Engineer: A tyrosine stands out on the target, the HTH-type transcriptional regulator ybiH from Enterobacteriaceae, with binder side chains gathered around it.

The target sequence is MIMLLTQEHTVNLSKFISREQLSPTAAYQLVHEQVIDPLHTYLTRLIAAYTGCDANDTRMILHTHALLGEVLAFRLGKETILLRTGWPQFDEEKAELIYQTVTCHIDLILHGLTQRSLD

The starting minibinder is MSEREREIYEVRVEAIARVMGLDEEEAEEYVDELEELFSRVPDPPPLFLKYLFYYLLYLYVTDEDVSREEARERARRKARREVEEEEAEEEED

The predicted pose of the binder on its target:
Amino acid sequence: MIMLLTQEHTVNLSKFISREQLSPTAAYQLVHEQVIDPLHTYLTRLIAAYTGCDANDTRMILHTHALLGEVLAFRLGKETILLRTGWPQFDEEKAELIYQTVTCHIDLILHGLTQRSLD
Amino acid sequence: MSEREREIYEVRVEAIARVMGLDEEEAEEYVDELEELFSRVPDPPPLFLKYLFYYLLYLYVTDEDVSREEARERARRKARREVEEEEAEEEED
């Protein structure tokens, strides 16, 4: 319990979190409370603040989840991307290309959410 | 500072503290450094949010065993390079 929360290296934590989504155990509840919920909650508040939306709106929670899902998709769908691109691994250069893709989506989504809040 | 600007600052501090595992004082210092850096560019997009996603991508996506501290330092260097490159383009004009 405390060991998972004090680890500075998150590779094993991210593997544990991904595995737990399919077959949750009591250990996942603690990781959710200490790591997942704070991350998700504060990102939702930040996105809502940027767009002028209500951070307690279920739709804002779902938009945040979808954006975080892009990071997770590259983790869980890694083999598919490596096969489609011919890349041997996700090194720093490849992480940069993925970052450029995700930030393009962030710009488009924040613009769209801001316009909807004005409507 | 307006009320909206204060609210955004407080959310940024909370996000840095929780996401990066820093205490409130450390998170305030980190956010202050980033906001000073980002103020150097004339047309900032939501750079802070992009910075957080860069940090997360390094932690989650690379095949390296990257510590939180390493990810923070890489993200800081990237942010500084991007701002310095933007400043150099402005000086050419």

Analyst: That is the target's Y99, beside a largely hydrophobic surface contacted by the binder's first and third helices. All structures and binding outcomes here are computed, not measured.

Engineer: Could L56M cost the binder some of its grip?

Analyst: No, the predicted grip stays about the same. On the third helix, methionine trades leucine's contact with target L39 for one with L68, apparently an even hydrophobic exchange. The starting design remains the incumbent.

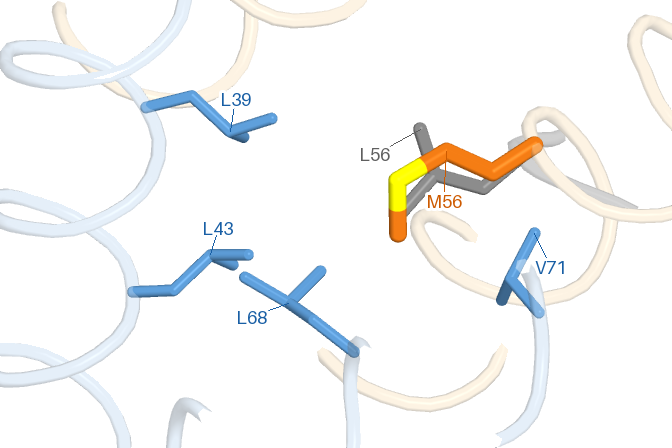
L56M beside target L39, L43, L68 and V71, with the old side chain gray, the new one orange and target residues blue. The close-ups each come from a single predicted structure, whose polar contacts are dashed; the text follows the consensus of the predictions, so the two can differ.

Engineer: Can K50R/T62F, on the same helix, be regarded as beneficial?

Analyst: Yes, it is predicted to help and becomes the incumbent. Arginine keeps lysine's contact with target T103, though here without the D107 salt bridge. Phenylalanine settles against target A95 and I98, where threonine hardly reached the surface. Added burial is a plausible cause, but the edits arrive together.

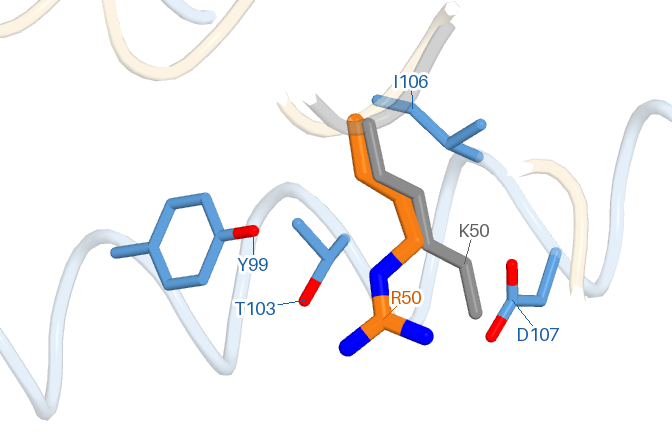
K50R near target Y99, T103, I106 and D107.

Engineer: Rank F62L against the incumbent: which binds more strongly?

Analyst: The incumbent, in the prediction. Leucine keeps target A95 and picks up F90 but loses I98, suggesting that the larger ring fills this patch better.

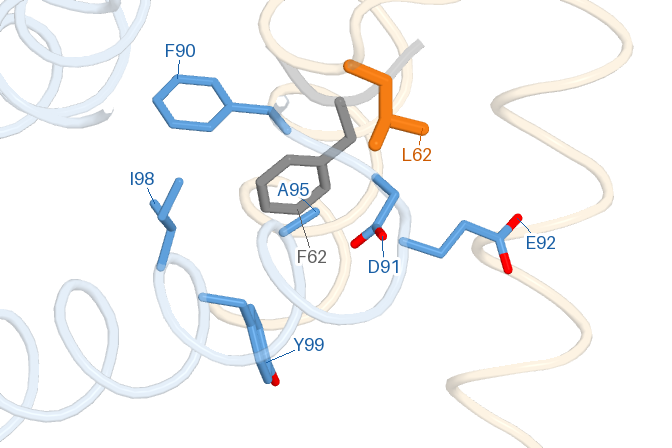
F62L near target F90, A95, I98 and Y99.

Engineer: Does F53V represent an improvement?

Analyst: No, a predicted regression. The third-helix phenylalanine sits among target L43, L67, L68, V71, V102 and I106. Valine reaches only V102, probably leaving that hydrophobic pocket underfilled.

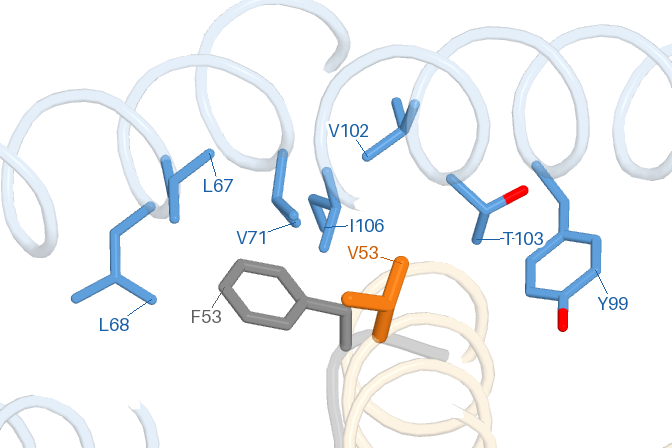
F53V near target L67, L68, V71, V102 and I106.

Engineer: What is the expected outcome of F62I/R68L?

Analyst: Probably diminished binding. Isoleucine, like leucine, exchanges target I98 for F90. On the fourth helix, the new leucine rests on target T6 and T10, where arginine only grazed T6. The result fits a preference for phenylalanine at 62, though R68L may contribute.

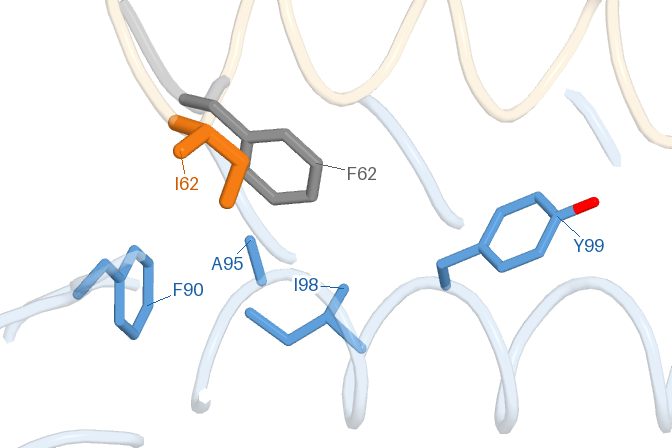
F62I near target F90, A95, I98 and Y99.

Engineer: Could F62Y/R72E loosen the grip?

Analyst: Yes, the modelled grip loosens sharply. Tyrosine retains target A95 and I98 and hydrogen-bonds to the A95 backbone, while fourth-helix position 72 has no stable target contact either way. The binder's first helix loses contacts with target R45 and L39, but the local changes don't explain so large a drop.

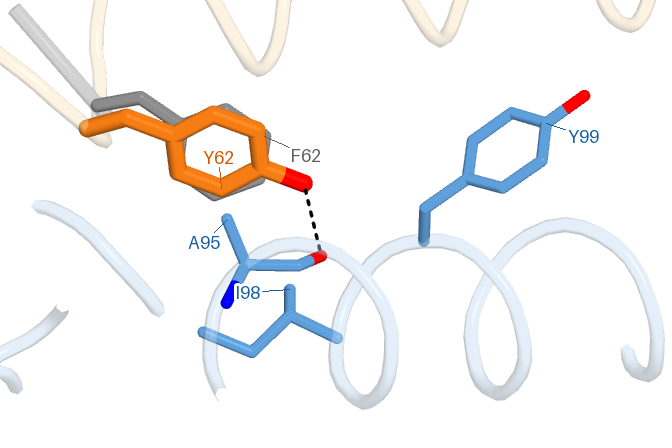
F62Y near target A95, I98 and Y99.

Engineer: Is F53Y/S67D beneficial?

Analyst: No, it is predicted to be detrimental. Tyrosine keeps the pocket contacts and adds hydrogen bonds to the backbone of target L67 and L68. Binder loop position 67 stays off the target. Burying a hydroxyl may cost more than those bonds repay, although the edits aren't separated.

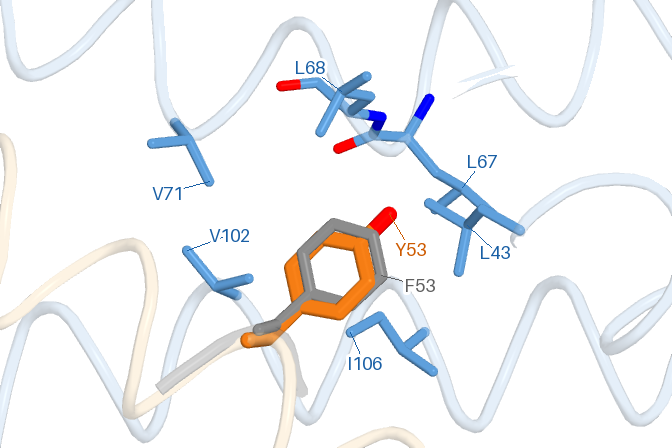
F53Y among target L43, L67, L68, V71, V102 and I106.

Engineer: Which binds more strongly, L56A/K78V or the incumbent?

Analyst: The incumbent, by a wide predicted margin. Alanine loses target L39 and only brushes V71. On the fourth helix, valine keeps target Y99 but cannot form lysine's salt bridge to E96, which binder R81 takes up. Either the lost bulk or the lost charge could matter.

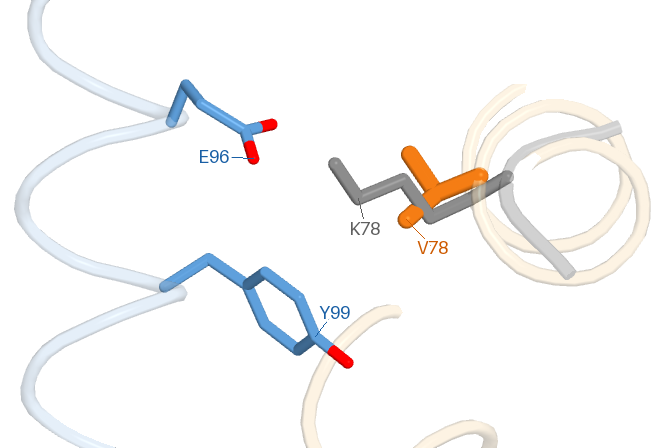
K78V near target E96 and Y99.

Engineer: Is L49W/F53Y an improvement?

Analyst: No, a severe predicted regression. The mutant has no reliable placement on the target, so its contacts can't be read. The third-helix leucine lay against target L46, I47, I106 and L110, and tryptophan may be too bulky there, especially alongside the tyrosine.

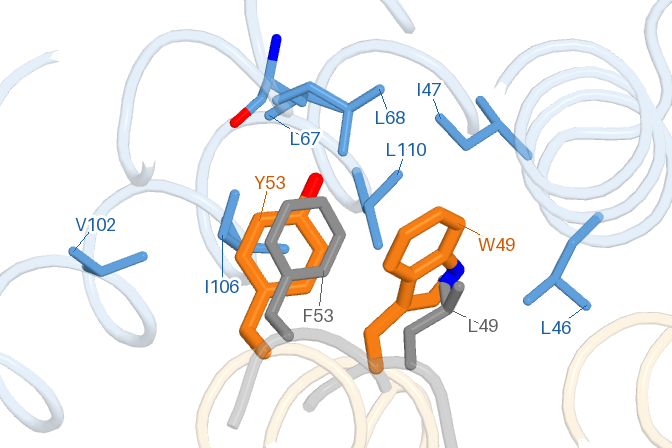
L49W and F53Y near target L46, I47, L67, L68, V102, I106 and L110.

Engineer: What should we expect from P46S/R50K?

Analyst: Probably unchanged binding, so the incumbent stays. In the loop, serine keeps target Y50 but gives up proline's contacts with D107 and L110. Lysine keeps target T103, adds I106 and bridges to D107. The effects may cancel, or both may be small.

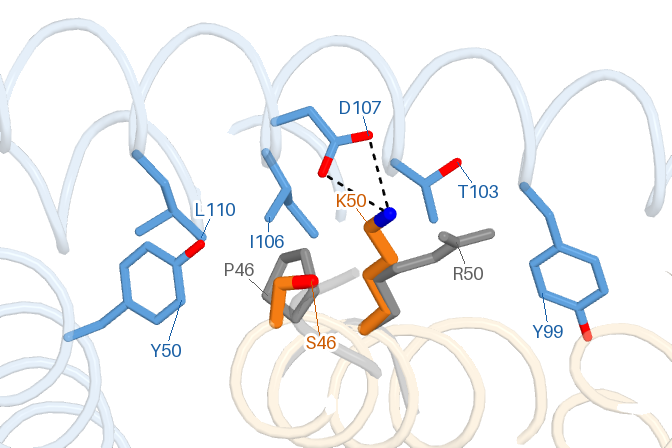
P46S and R50K near target Y50, Y99, T103, I106, D107 and L110.

Engineer: Could L52A cost some grip?

Analyst: Yes, the computed grip loosens. This third-helix leucine only skims target L43 and L46, and alanine still skims L43. However, binder I8 loses target A49 and binder F48 loses L46, so the leucine may brace other interface residues.

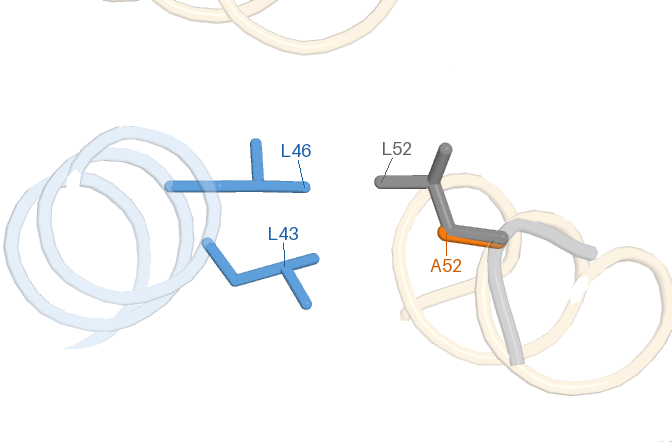
L52A near target L43 and L46.

Engineer: Can L57Y/D65Y be counted as beneficial?

Analyst: No, it is predicted to be strongly detrimental. The third-helix leucine contacts target V71, Y99 and V102. Tyrosine keeps V71 but turns toward I98 and A95, hydrogen-bonding to the latter's backbone, while binder F62 loses I98, which suggests crowding. Loop position 65 goes from grazing target V11 to resting on T10, with unknown effect.

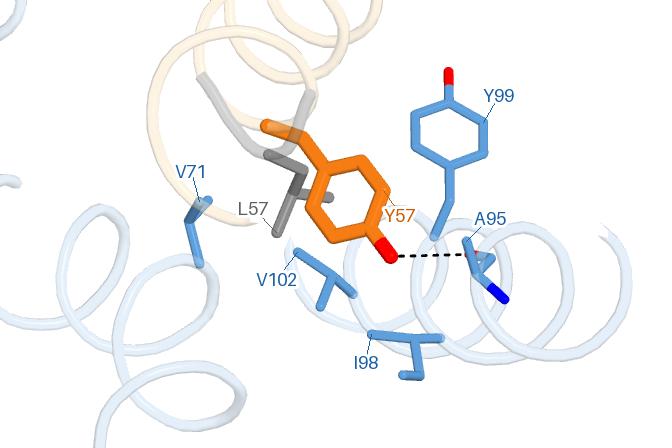
L57Y near target V71, A95, I98, Y99 and V102.

Engineer: How does R4I rank against the incumbent?

Analyst: The incumbent is predicted to bind far more strongly. The first-helix arginine hydrogen-bonds to the backbone of target A49 and Y50, which isoleucine's side chain cannot do. The binder shifts, and its E14 and R18 lose target R45 and Y42. Arginine seems to anchor this helix.

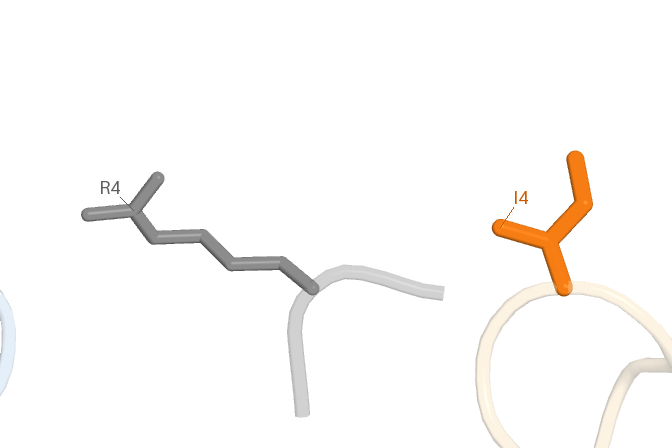
R4I with the old binder laid onto the new pose, and no target residue close enough to draw.

Engineer: Does Y51F/V66T improve binding?

Analyst: No, predicted binding is neither better nor worse, and the incumbent stays. The third-helix tyrosine only grazes target Y99, and phenylalanine makes no lasting contact. Loop position 66 is off the target in both. These positions appear peripheral.

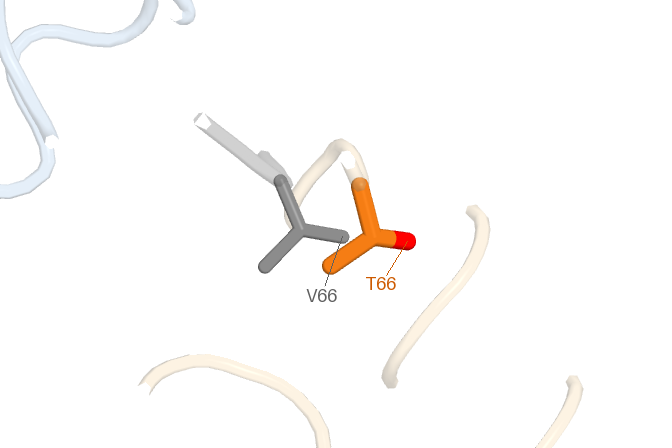
V66T, with no target residue close enough to draw.

Engineer: What is the expected outcome of A15L?

Analyst: Probably improved binding, making this mutant the incumbent. On the first helix, alanine scarcely reaches target Y42 and L46, whereas leucine lies against both, plus L39 and L43. Filling that hydrophobic gap apparently outweighs losses elsewhere, including binder E14's salt bridge to target R45.

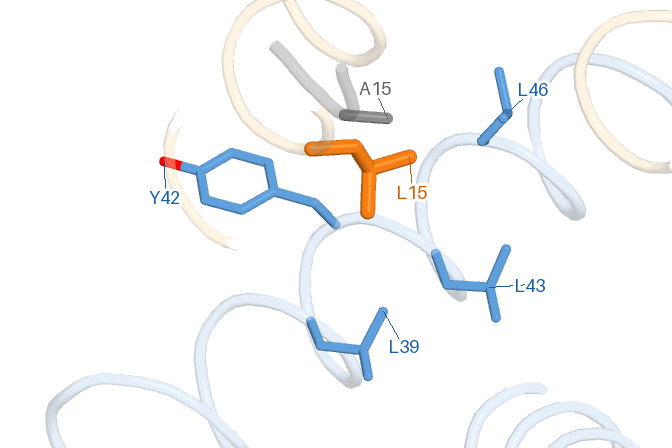
A15L against target L39, Y42, L43 and L46.

Engineer: Could R50M/L57Y weaken the grip?

Analyst: Yes, the predicted grip weakens greatly. Methionine touches target T103 and D107 but cannot make the salt bridge that arginine forms with D107 in this incumbent. Tyrosine again abandons target Y99 and V102 for A95 and I98. That recurrence casts suspicion on L57Y, though it never appears alone.

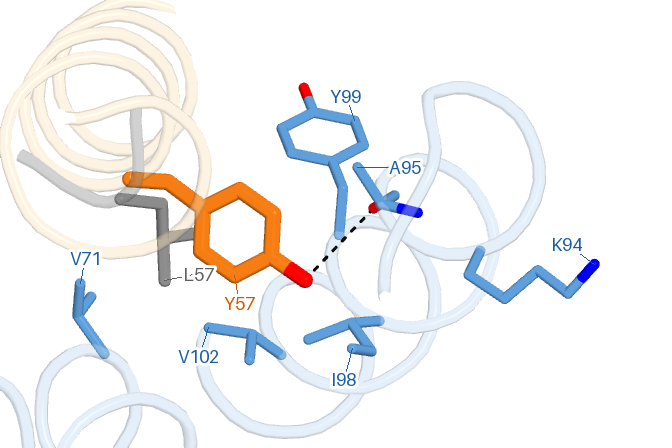
L57Y near target V71, K94, A95, I98, Y99 and V102.

Engineer: Is F53G/E64Q beneficial?

Analyst: No, it is predicted to be very harmful. Glycine vacates the phenylalanine's pocket and may destabilize the helix. In the loop, glutamine loses glutamate's salt bridge to target R75 and only brushes target K78. The empty pocket fits the valine result, but the lost charge may add to it.

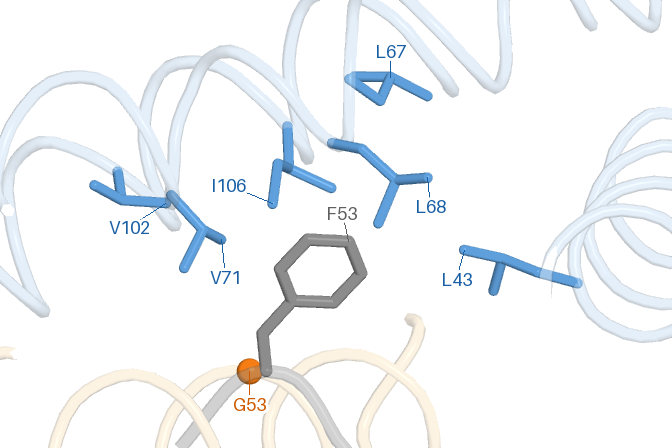
F53G near target L43, L67, L68, V71, V102 and I106.

Engineer: Rank V11L/Y60F against the incumbent.

Analyst: The mutant appears stronger in the prediction and becomes the incumbent. First-helix leucine covers the same target Y42, R45 and L46 as valine. On the third helix, phenylalanine keeps tyrosine's contact with target S14 and adds I17 and V71, while its backbone hydrogen-bonds to R75. Shedding the hydroxyl may let the ring seat better, but either edit could be responsible.

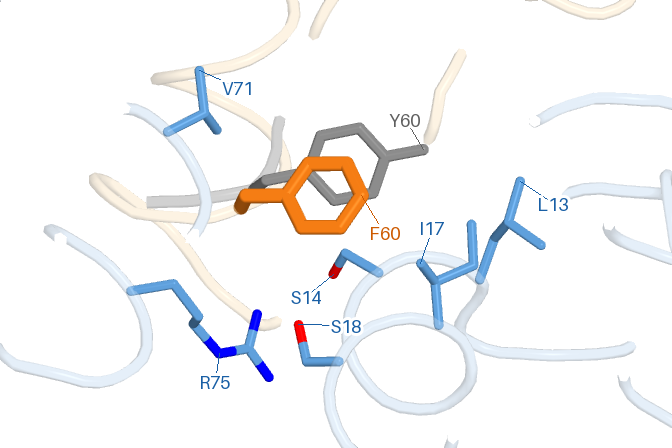
Y60F near target L13, S14, I17, S18, V71 and R75.

Engineer: Does R18H/E64P represent an improvement?

Analyst: No, predicted binding is about the same. First-helix histidine keeps target P38 and adds Y42. Proline loses the salt bridges to target R75 and K78, yet still touches R75, keeps the backbone hydrogen bond to N12 and adds one to S14. Those gains may offset the lost charge. The incumbent stays.

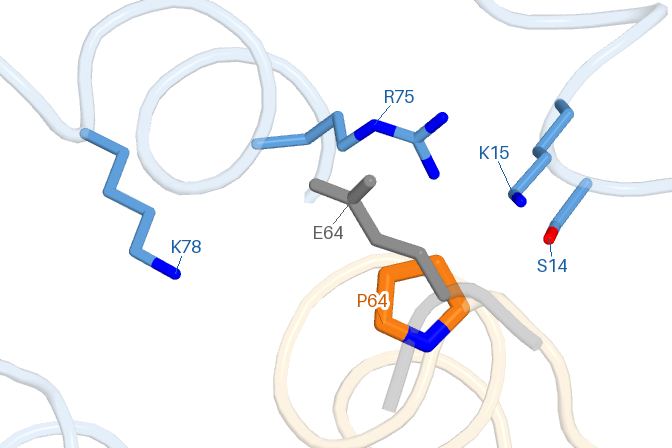
E64P near target S14, K15, R75 and K78.

Engineer: Which design is best overall?

Analyst: The one carrying V11L/A15L/K50R/Y60F/T62F, predicted to bind far better than the start, with a confidently modelled interface.

Its sequence is MSEREREIYELRVELIARVMGLDEEEAEEYVDELEELFSRVPDPPPLFLRYLFYYLLYLFVFDEDVSREEARERARRKARREVEEEEAEEEED

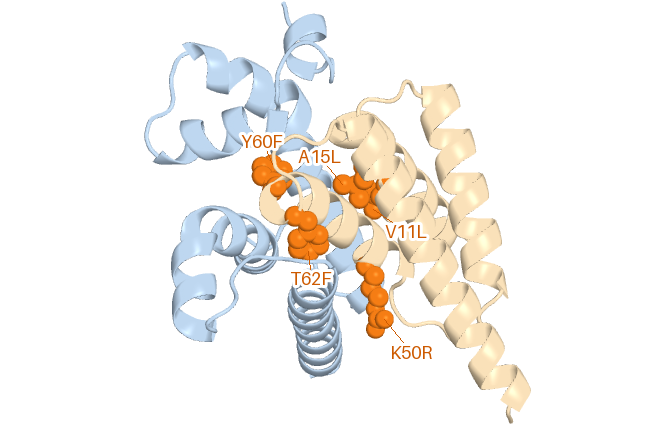
The final complex, with the target pale blue, the binder pale orange and side chains that differ from the start as orange spheres.

Engineer: What does this target want from a binder?

Analyst: The predictions favor closely fitted hydrophobic side chains. On the binder's third helix, that means F53 in the pocket around target L67, L68 and V102, and F62 against target A95 and I98, flanked by leucines at 49, 52, 56 and 57, with methionine tolerated at 56. On the first helix, L15 fills the gap by target L39 and L43. Binder L11 and F60 are favored as a pair.

Around that core, the predictions favor binder R4 for hydrogen bonds to the target backbone. The better designs also keep arginine or lysine at 50 near target D107, and binder K78 near target E96, though neither charge is tested alone. They disfavor shrinking binder 52, 53 or 62, or replacing R4 with isoleucine. With less certainty, because other edits accompany them, avoid tryptophan at 49, alanine at 56 and tyrosine at 53, 57 or 62, even where its hydroxyl finds a hydrogen bond.